A nanobody against a Megamonas hypermegale helix-turn-helix protein

The starting design is a nanobody that sits against a helical face of a helix-turn-helix domain-containing protein from Megamonas hypermegale. Every structure and binding effect described here is computed, and none is measured.

Target sequence: MIHKIDNKALGTKISCFRRLKGYTQAQLAERTGVSLSYIAKIESGLVSNCVSLPVVNDIAKELDISIDDLVDSNKKIIMG

Starting nanobody: EVQLVESGGGLVQAGGSLRLSCVASGIDIGHTVLAWYRQPPGNERDWVATIRKERTQEADSVKGRFTVSRDNAKNTLYLQMNSLEPEDTATYYCWDVNNNIWGQGTLVTVSS

Folding the sequences together gives this model.
Amino acid sequence: MIHKIDNKALGTKISCFRRLKGYTQAQLAERTGVSLSYIAKIESGLVSNCVSLPVVNDIAKELDISIDDLVDSNKKIIMG
Amino acid sequence: EVQLVESGGGLVQAGGSLRLSCVASGIDIGHTVLAWYRQPPGNERDWVATIRKERTQEADSVKGRFTVSRDNAKNTLYLQMNSLEPEDTATYYCWDVNNNIWGQGTLVTVSS
């Protein structure tokens, strides 16, 4: 059974950790190798599909956090 | 079971101060990431401040006026708000970032 991911919660967490690190969205995009517009969509929860695990992992590495910090204990299975 | 309860909101004159409290249960706040957000009337929630271990960061719009802190013995997160302006009027929420648990919010109204 596929559990739905909460894209708003994921995006809000990424925004929160990015701000704690002191990065702009542009800086995070540059460091993770994705477009600025994609970072903005992720943080706003506007991604129509699940954010891919490689992208989430790259963001977590750049923010010095674990993937577990981004996905809560009621986590959805990330497909993709 | 994680719960967060905010208090300390109220009506204050511009230039005044308030201290908000967020009492946590079901977690040890010393080992989680906590944040303050605020929602002005008719607007979306905006980030105010985050604390992780000894690191804090406050939004540019409140930096130098607001300070986030915590007291691990009381399991309580604080937001000290000084030099309040009418634009600070909002419902203030605490957020357990790791567990994605929000408090119910406390209303702050700053009159001119």

Residues are numbered sequentially along each chain, without an antibody numbering scheme. In the nanobody's CDR1 loop, Val33 rests on target Phe17. In CDR2, Thr50, Arg52, Arg55 and Gln57 surround target Leu20, and Arg52 hydrogen bonds to the backbone of target Asp64. In CDR3, Trp95 and Val97 cover target Thr12, Lys13, Cys16 and Phe17, while Asn98 hydrogen bonds to target Asp69. Framework residues Tyr37 and Trp47 meet target Thr12 and Arg19.

Each step mutates the template, the best design so far, and is compared with it. Mutated positions always belong to the nanobody.

1. What does V33R do in CDR1? Prediction: It is expected to reduce affinity sharply. Val33 lies against target Phe17, whereas the arginine variant has no reliable docked pose. A long, charged side chain probably fits poorly against this nonpolar surface. The starting design remains the template.

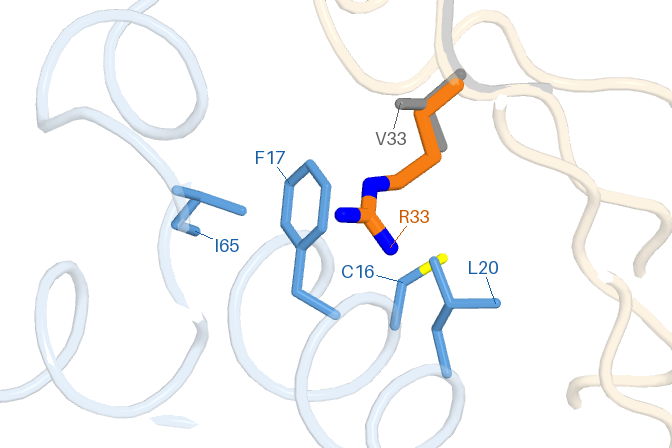
V33R overlaid on the template's pose near target Cys16, Phe17, Leu20 and Ile65, with the old side chain gray, the new one orange and target residues blue. Dashes in these pictures mark polar contacts in a single prediction; the text follows the consensus of the predictions, so the two can differ.

2. How does V33A fare with T56S in CDR2? Prediction: This pair ranks far higher and becomes the template. Ala33 still meets target Phe17, and Ser56, like threonine, only grazes target Leu20. Nanobody Arg52 now reaches target Phe17 and Ile65 and forms a salt bridge with Asp69. The smaller alanine may make room for it, though neither mutation is tested alone.

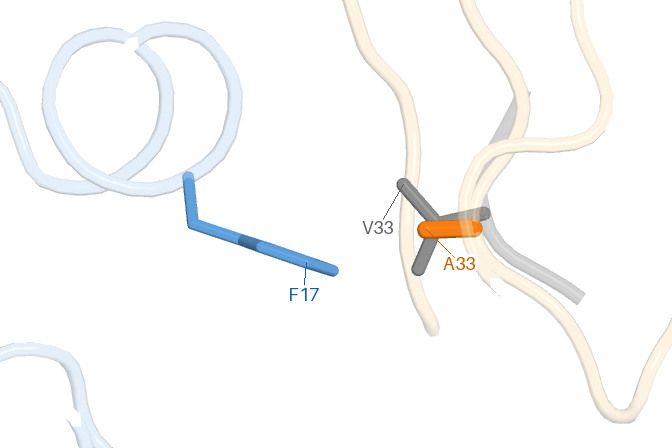
V33A beside target Phe17.

3. What follows from R52P and R55K, both in CDR2? Prediction: The effect is strongly negative, and neither is kept. No dependable pose emerges. Proline cannot reproduce the reach of Arg52 to target Asp64 and Asp69, and may distort the loop. Lysine retains the positive charge that Arg55 holds near target Lys21.

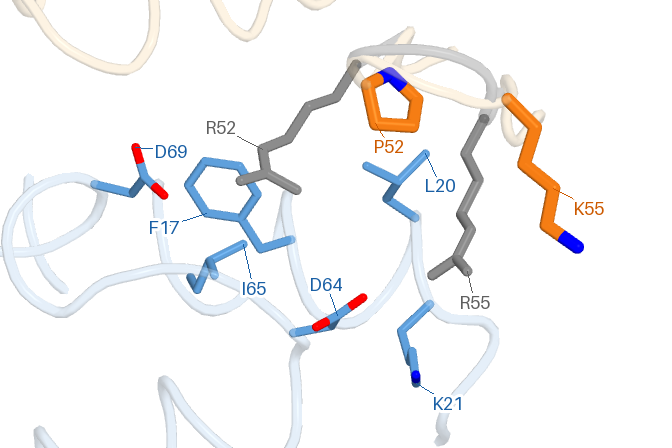
R52P and R55K overlaid on the template's pose near target Phe17, Leu20, Lys21, Asp64, Ile65 and Asp69.

4. What about R52Y with N98R in CDR3? Prediction: Binding is improved, and both enter the template. Tyr52 keeps the packing against target Phe17, Leu20 and Ile65 and hydrogen bonds to Asp69. Arg98 takes over the salt bridge to Asp69, while nanobody Arg55 takes over the bond to the Asp64 backbone. The pair seems to divide the work well, with a ring on the nonpolar patch and a positive charge by the acid.

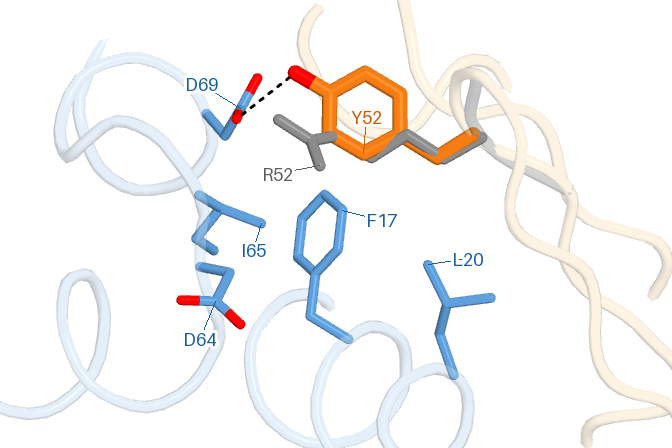
R52Y among target Phe17, Leu20, Asp64, Ile65 and Asp69.

5. Does Q57N in CDR2 matter? Prediction: It is expected to enhance affinity and is carried forward. Asn57 preserves glutamine's contact with target Leu20 and adds a hydrogen bond to the backbone of target Arg19. The shorter side chain apparently places its amide at a better distance.

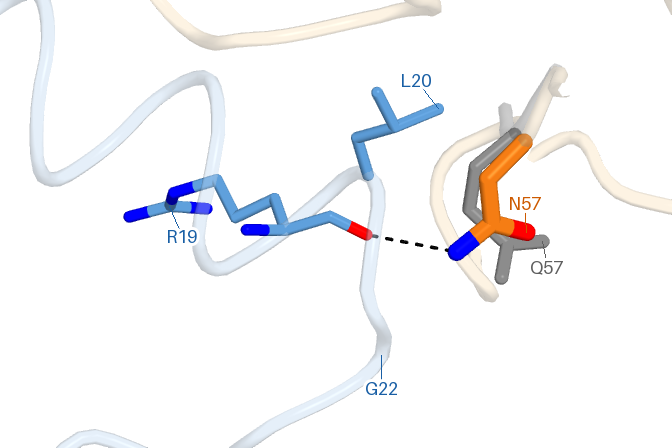
Q57N near target Arg19, Leu20 and Gly22.

6. How does R55K do with N100Y in CDR3? Prediction: The variant ranks lower and is set aside. In this template, Arg55 lies on target Leu20 and bonds to the backbones of Leu63 and Asp64. Lysine trades that for a salt bridge to Asp64 and sits near the like-charged Lys21. Tyr100 packs more closely on target Ala9 and Lys13, but nanobody Arg98 loses a salt bridge it now makes to Asp68. Either loss could contribute.

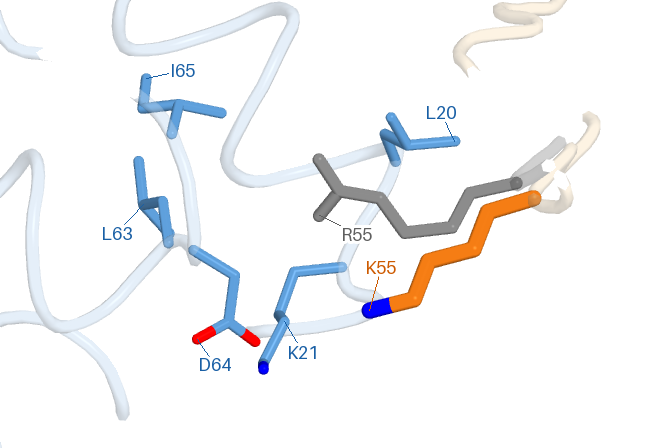
R55K near target Leu20, Lys21, Leu63, Asp64 and Ile65.

7. What happens with T50V and Y52V in CDR2? Prediction: Binding is greatly reduced, so the template stands. Val50 covers target Cys16 and Leu20 as threonine does. Val52 reaches only Leu20, giving up Phe17, Ile65 and Asp69, and nanobody Arg55 loses its backbone partners. The missing ring is the likelier cause.

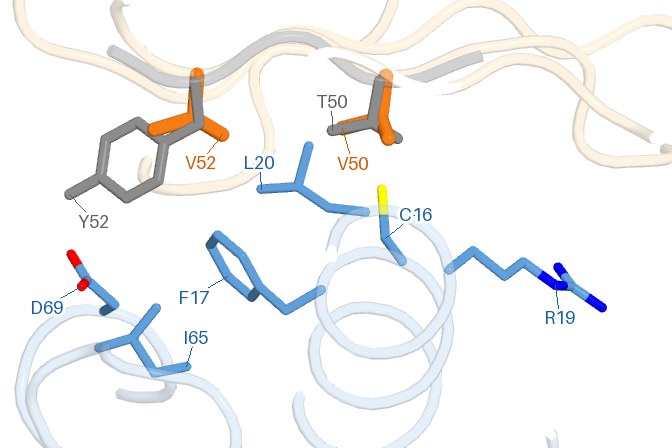
Y52V and T50V with target Cys16, Phe17, Arg19, Leu20, Ile65 and Asp69.

8. What comes of A35L in CDR1 with Y52F? Prediction: The pair is very harmful to modelled binding and is dropped. Its placement on the target is uncertain. Leucine may crowd the spot where Ala35 skims target Cys16, and phenylalanine lacks tyrosine's hydroxyl for bonding to target Asp69. Their effects cannot be separated.

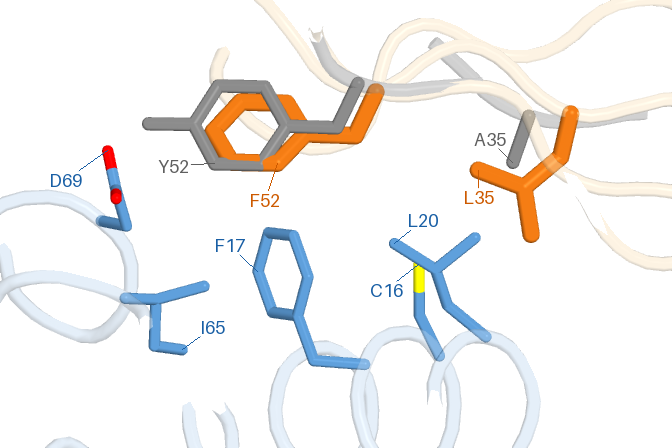
Y52F and A35L with target Cys16, Phe17, Leu20, Ile65 and Asp69.

9. What does R98E do in CDR3? Prediction: It ranks far lower, and arginine stays. Glu98 keeps the main-chain hydrogen bond to target Lys13 but replaces salt bridges to Asp68 and Asp69 with a negative charge beside Asp69. Nanobody Tyr52 also stops packing on Asp69. This single mutation suggests that the acidic patch favors a positive partner.

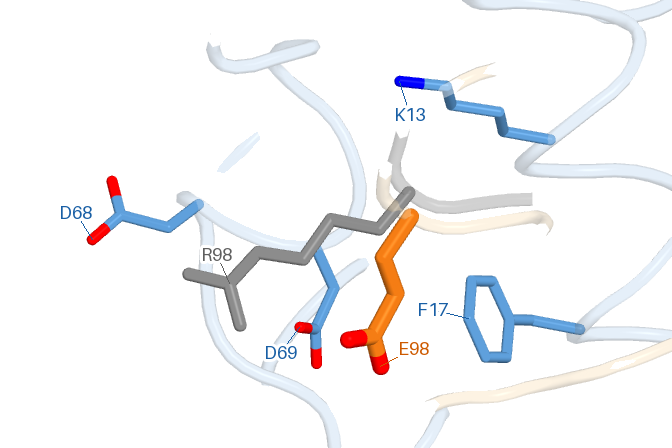
R98E near target Lys13, Phe17, Asp68 and Asp69.

10. And R55P with N99D in CDR3? Prediction: The effect is negative, and both are discarded. Pro55 merely brushes target Leu20 and cannot donate arginine's hydrogen bonds to the Leu63 and Asp64 backbones. Asp99 bonds to target Ser73, where asparagine has no stable contact, but this apparently does not compensate.

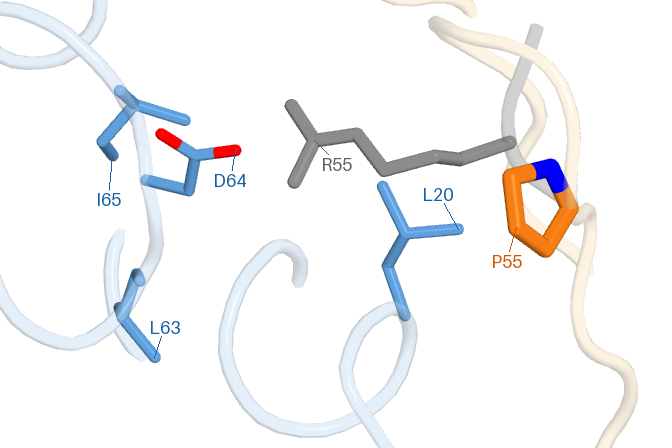
R55P near target Leu20, Leu63, Asp64 and Ile65.

11. How do R55A and R98Y work together? Prediction: They are expected to reduce affinity substantially and are not adopted. Ala55 retains only target Leu20. Tyr98 touches target Phe17 and hydrogen bonds to Asp69 but cannot form salt bridges. The nanobody shifts, and its Tyr52 loses Ile65 and Asp69, suggesting that these contacts depend on one another.

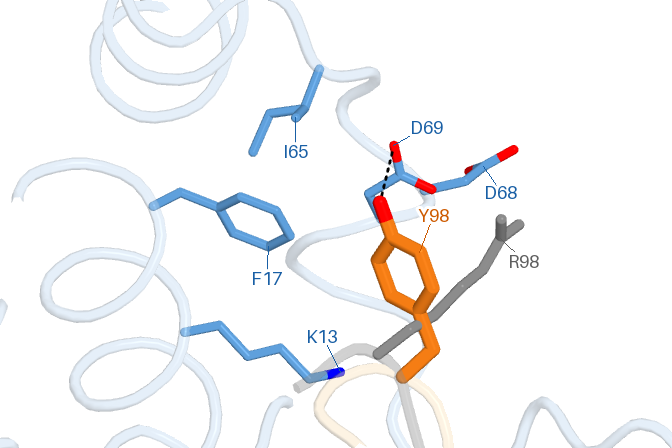
R98Y with target Lys13, Phe17, Ile65, Asp68 and Asp69.

12. What is the effect of A33P with R98W? Prediction: Binding is much reduced, and the template is retained. Pro33 still meets target Phe17. Trp98 lies against Phe17 and Asp69 without arginine's salt bridges, nanobody Tyr52 again loses Ile65 and Asp69, and nanobody Arg55 nears the positive Lys21. An aromatic ring at 98 may displace the neighboring tyrosine.

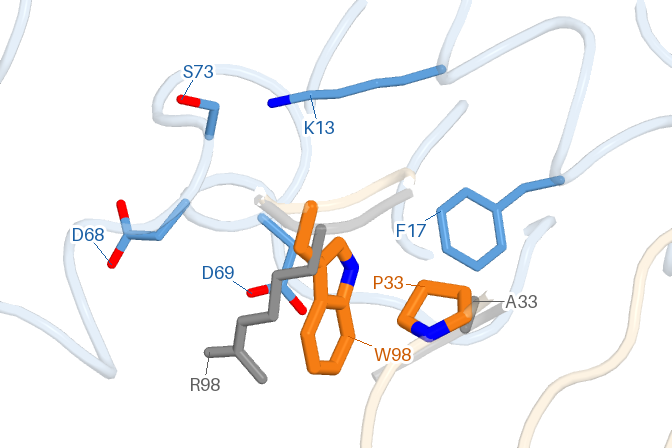
R98W and A33P with target Lys13, Phe17, Asp68, Asp69 and Ser73.

13. Where do V97P and R98A in CDR3 lead? Prediction: The variant ranks far lower and is left behind. Pro97 stays on target Phe17 and exchanges packing on Lys13 for a main-chain hydrogen bond. Ala98 makes a backbone-to-backbone bond with target Ser73 but abandons Asp68 and Asp69. Losing the charge probably matters, though proline may also alter the loop.

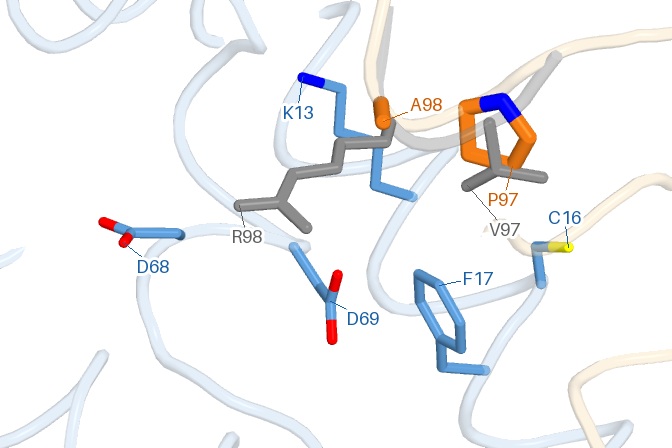
R98A and V97P with target Lys13, Cys16, Phe17, Asp68 and Asp69.

14. Does S56R in CDR2 make a difference? Prediction: It is harmless, with binding essentially unchanged, and serine stays. Both side chains only graze target Leu20, which probably explains why so large a change in size and charge is tolerated.

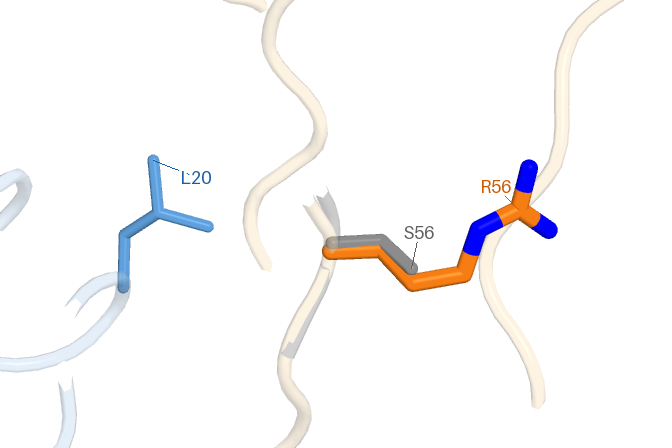
S56R beside target Leu20.

15. What about T50V with R98T? Prediction: The effect is strongly negative, so neither is carried forward. Val50 again preserves the contacts with target Cys16 and Leu20. Thr98 keeps the main-chain bond to Lys13 and touches Asp69, but it is short and uncharged. The lost salt bridges are the more plausible explanation.

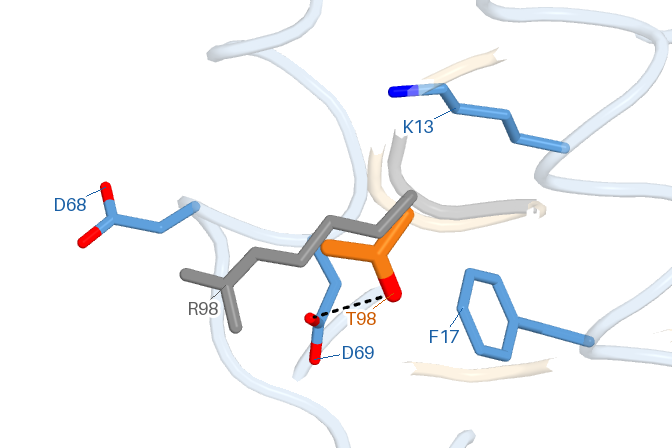
R98T near target Lys13, Phe17, Asp68 and Asp69.

16. How do W95H and N100Y fare in CDR3? Prediction: They are harmful to modelled binding, and the template holds. Trp95 spans target Thr12, Lys13 and Cys16, while the smaller histidine hardly reaches Thr12. Tyr100 settles on Ala9 and Thr12, perhaps replacing some lost surface, but nanobody Arg98 loses its salt bridge to Asp68.

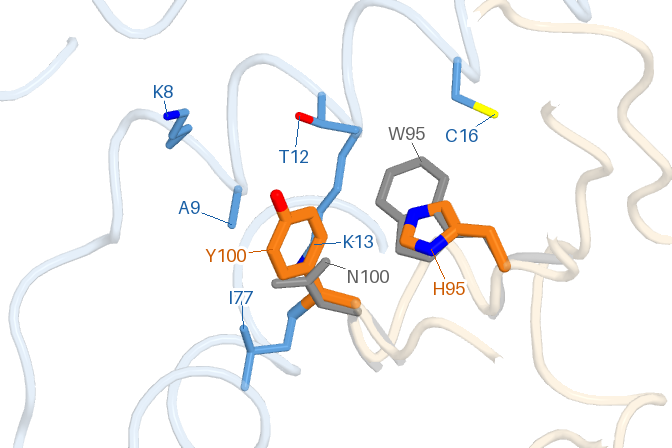
N100Y and W95H with target Lys8, Ala9, Thr12, Lys13, Cys16 and Ile77.

17. What does W95Q do alone? Prediction: It is expected to reduce affinity greatly, and tryptophan stays. Gln95 makes only glancing contact with target Thr12, and nanobody Arg98 lets go of Asp68. The broad indole ring probably both covers the helix and steadies CDR3.

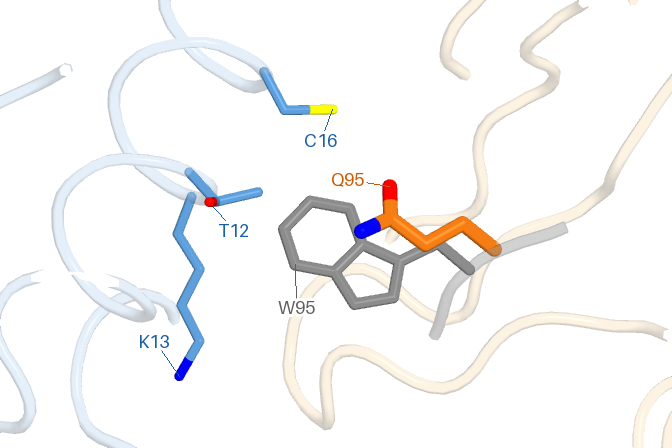
W95Q near target Thr12, Lys13 and Cys16.

18. What results from A33F with Y52K? Prediction: This pair ranks far lower and is not kept. Phe33 spreads over target Phe17, Leu20 and Ile65, but Lys52 just skims Leu20 and loses tyrosine's bond to Asp69. Nanobody Arg55 also loses Leu20 and its backbone partners. A ring at 33 may fill space that CDR2 needs.

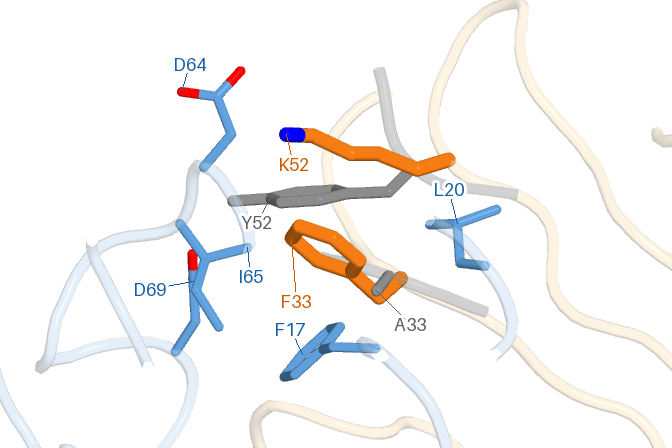
Y52K and A33F with target Phe17, Leu20, Asp64, Ile65 and Asp69.

The best design overall is the template from step 5, carrying V33A, R52Y, T56S, Q57N and N98R. It ranks far higher than the start, and its interface is predicted with confidence.

Final nanobody: EVQLVESGGGLVQAGGSLRLSCVASGIDIGHTALAWYRQPPGNERDWVATIYKERSNEADSVKGRFTVSRDNAKNTLYLQMNSLEPEDTATYYCWDVRNNIWGQGTLVTVSS

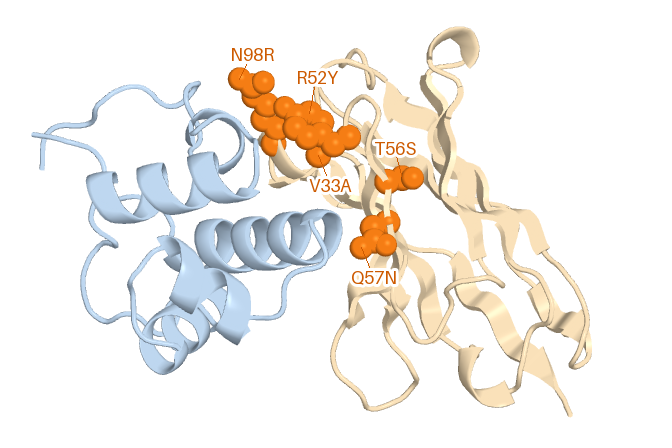
The whole final complex, with the target pale blue, the nanobody pale orange and side chains that differ from the start as orange spheres.

What does this target want from a binder? The predictions favor covering its nonpolar patch of Cys16, Phe17, Leu20 and Ile65 while satisfying the polar groups around it. On the nanobody, that means a small residue at 33, a tyrosine at 52 that also bonds to target Asp69, and a broad tryptophan at 95 over target Thr12, Lys13 and Cys16. Thr50 and Val97 complete the packing. Around the edge, the predictions favor Arg98 against target Asp68 and Asp69, Arg55 against the Leu63 and Asp64 backbones, and the short amide of Asn57 against the Arg19 backbone. Position 56 appears permissive.

The clearest things to avoid, each tested alone, are arginine at 33, a negative charge at 98 and glutamine in place of Trp95. Every variant that replaces the template's Tyr52 or Arg55, or puts an uncharged residue in place of Arg98, also ranks lower, although each carries another mutation.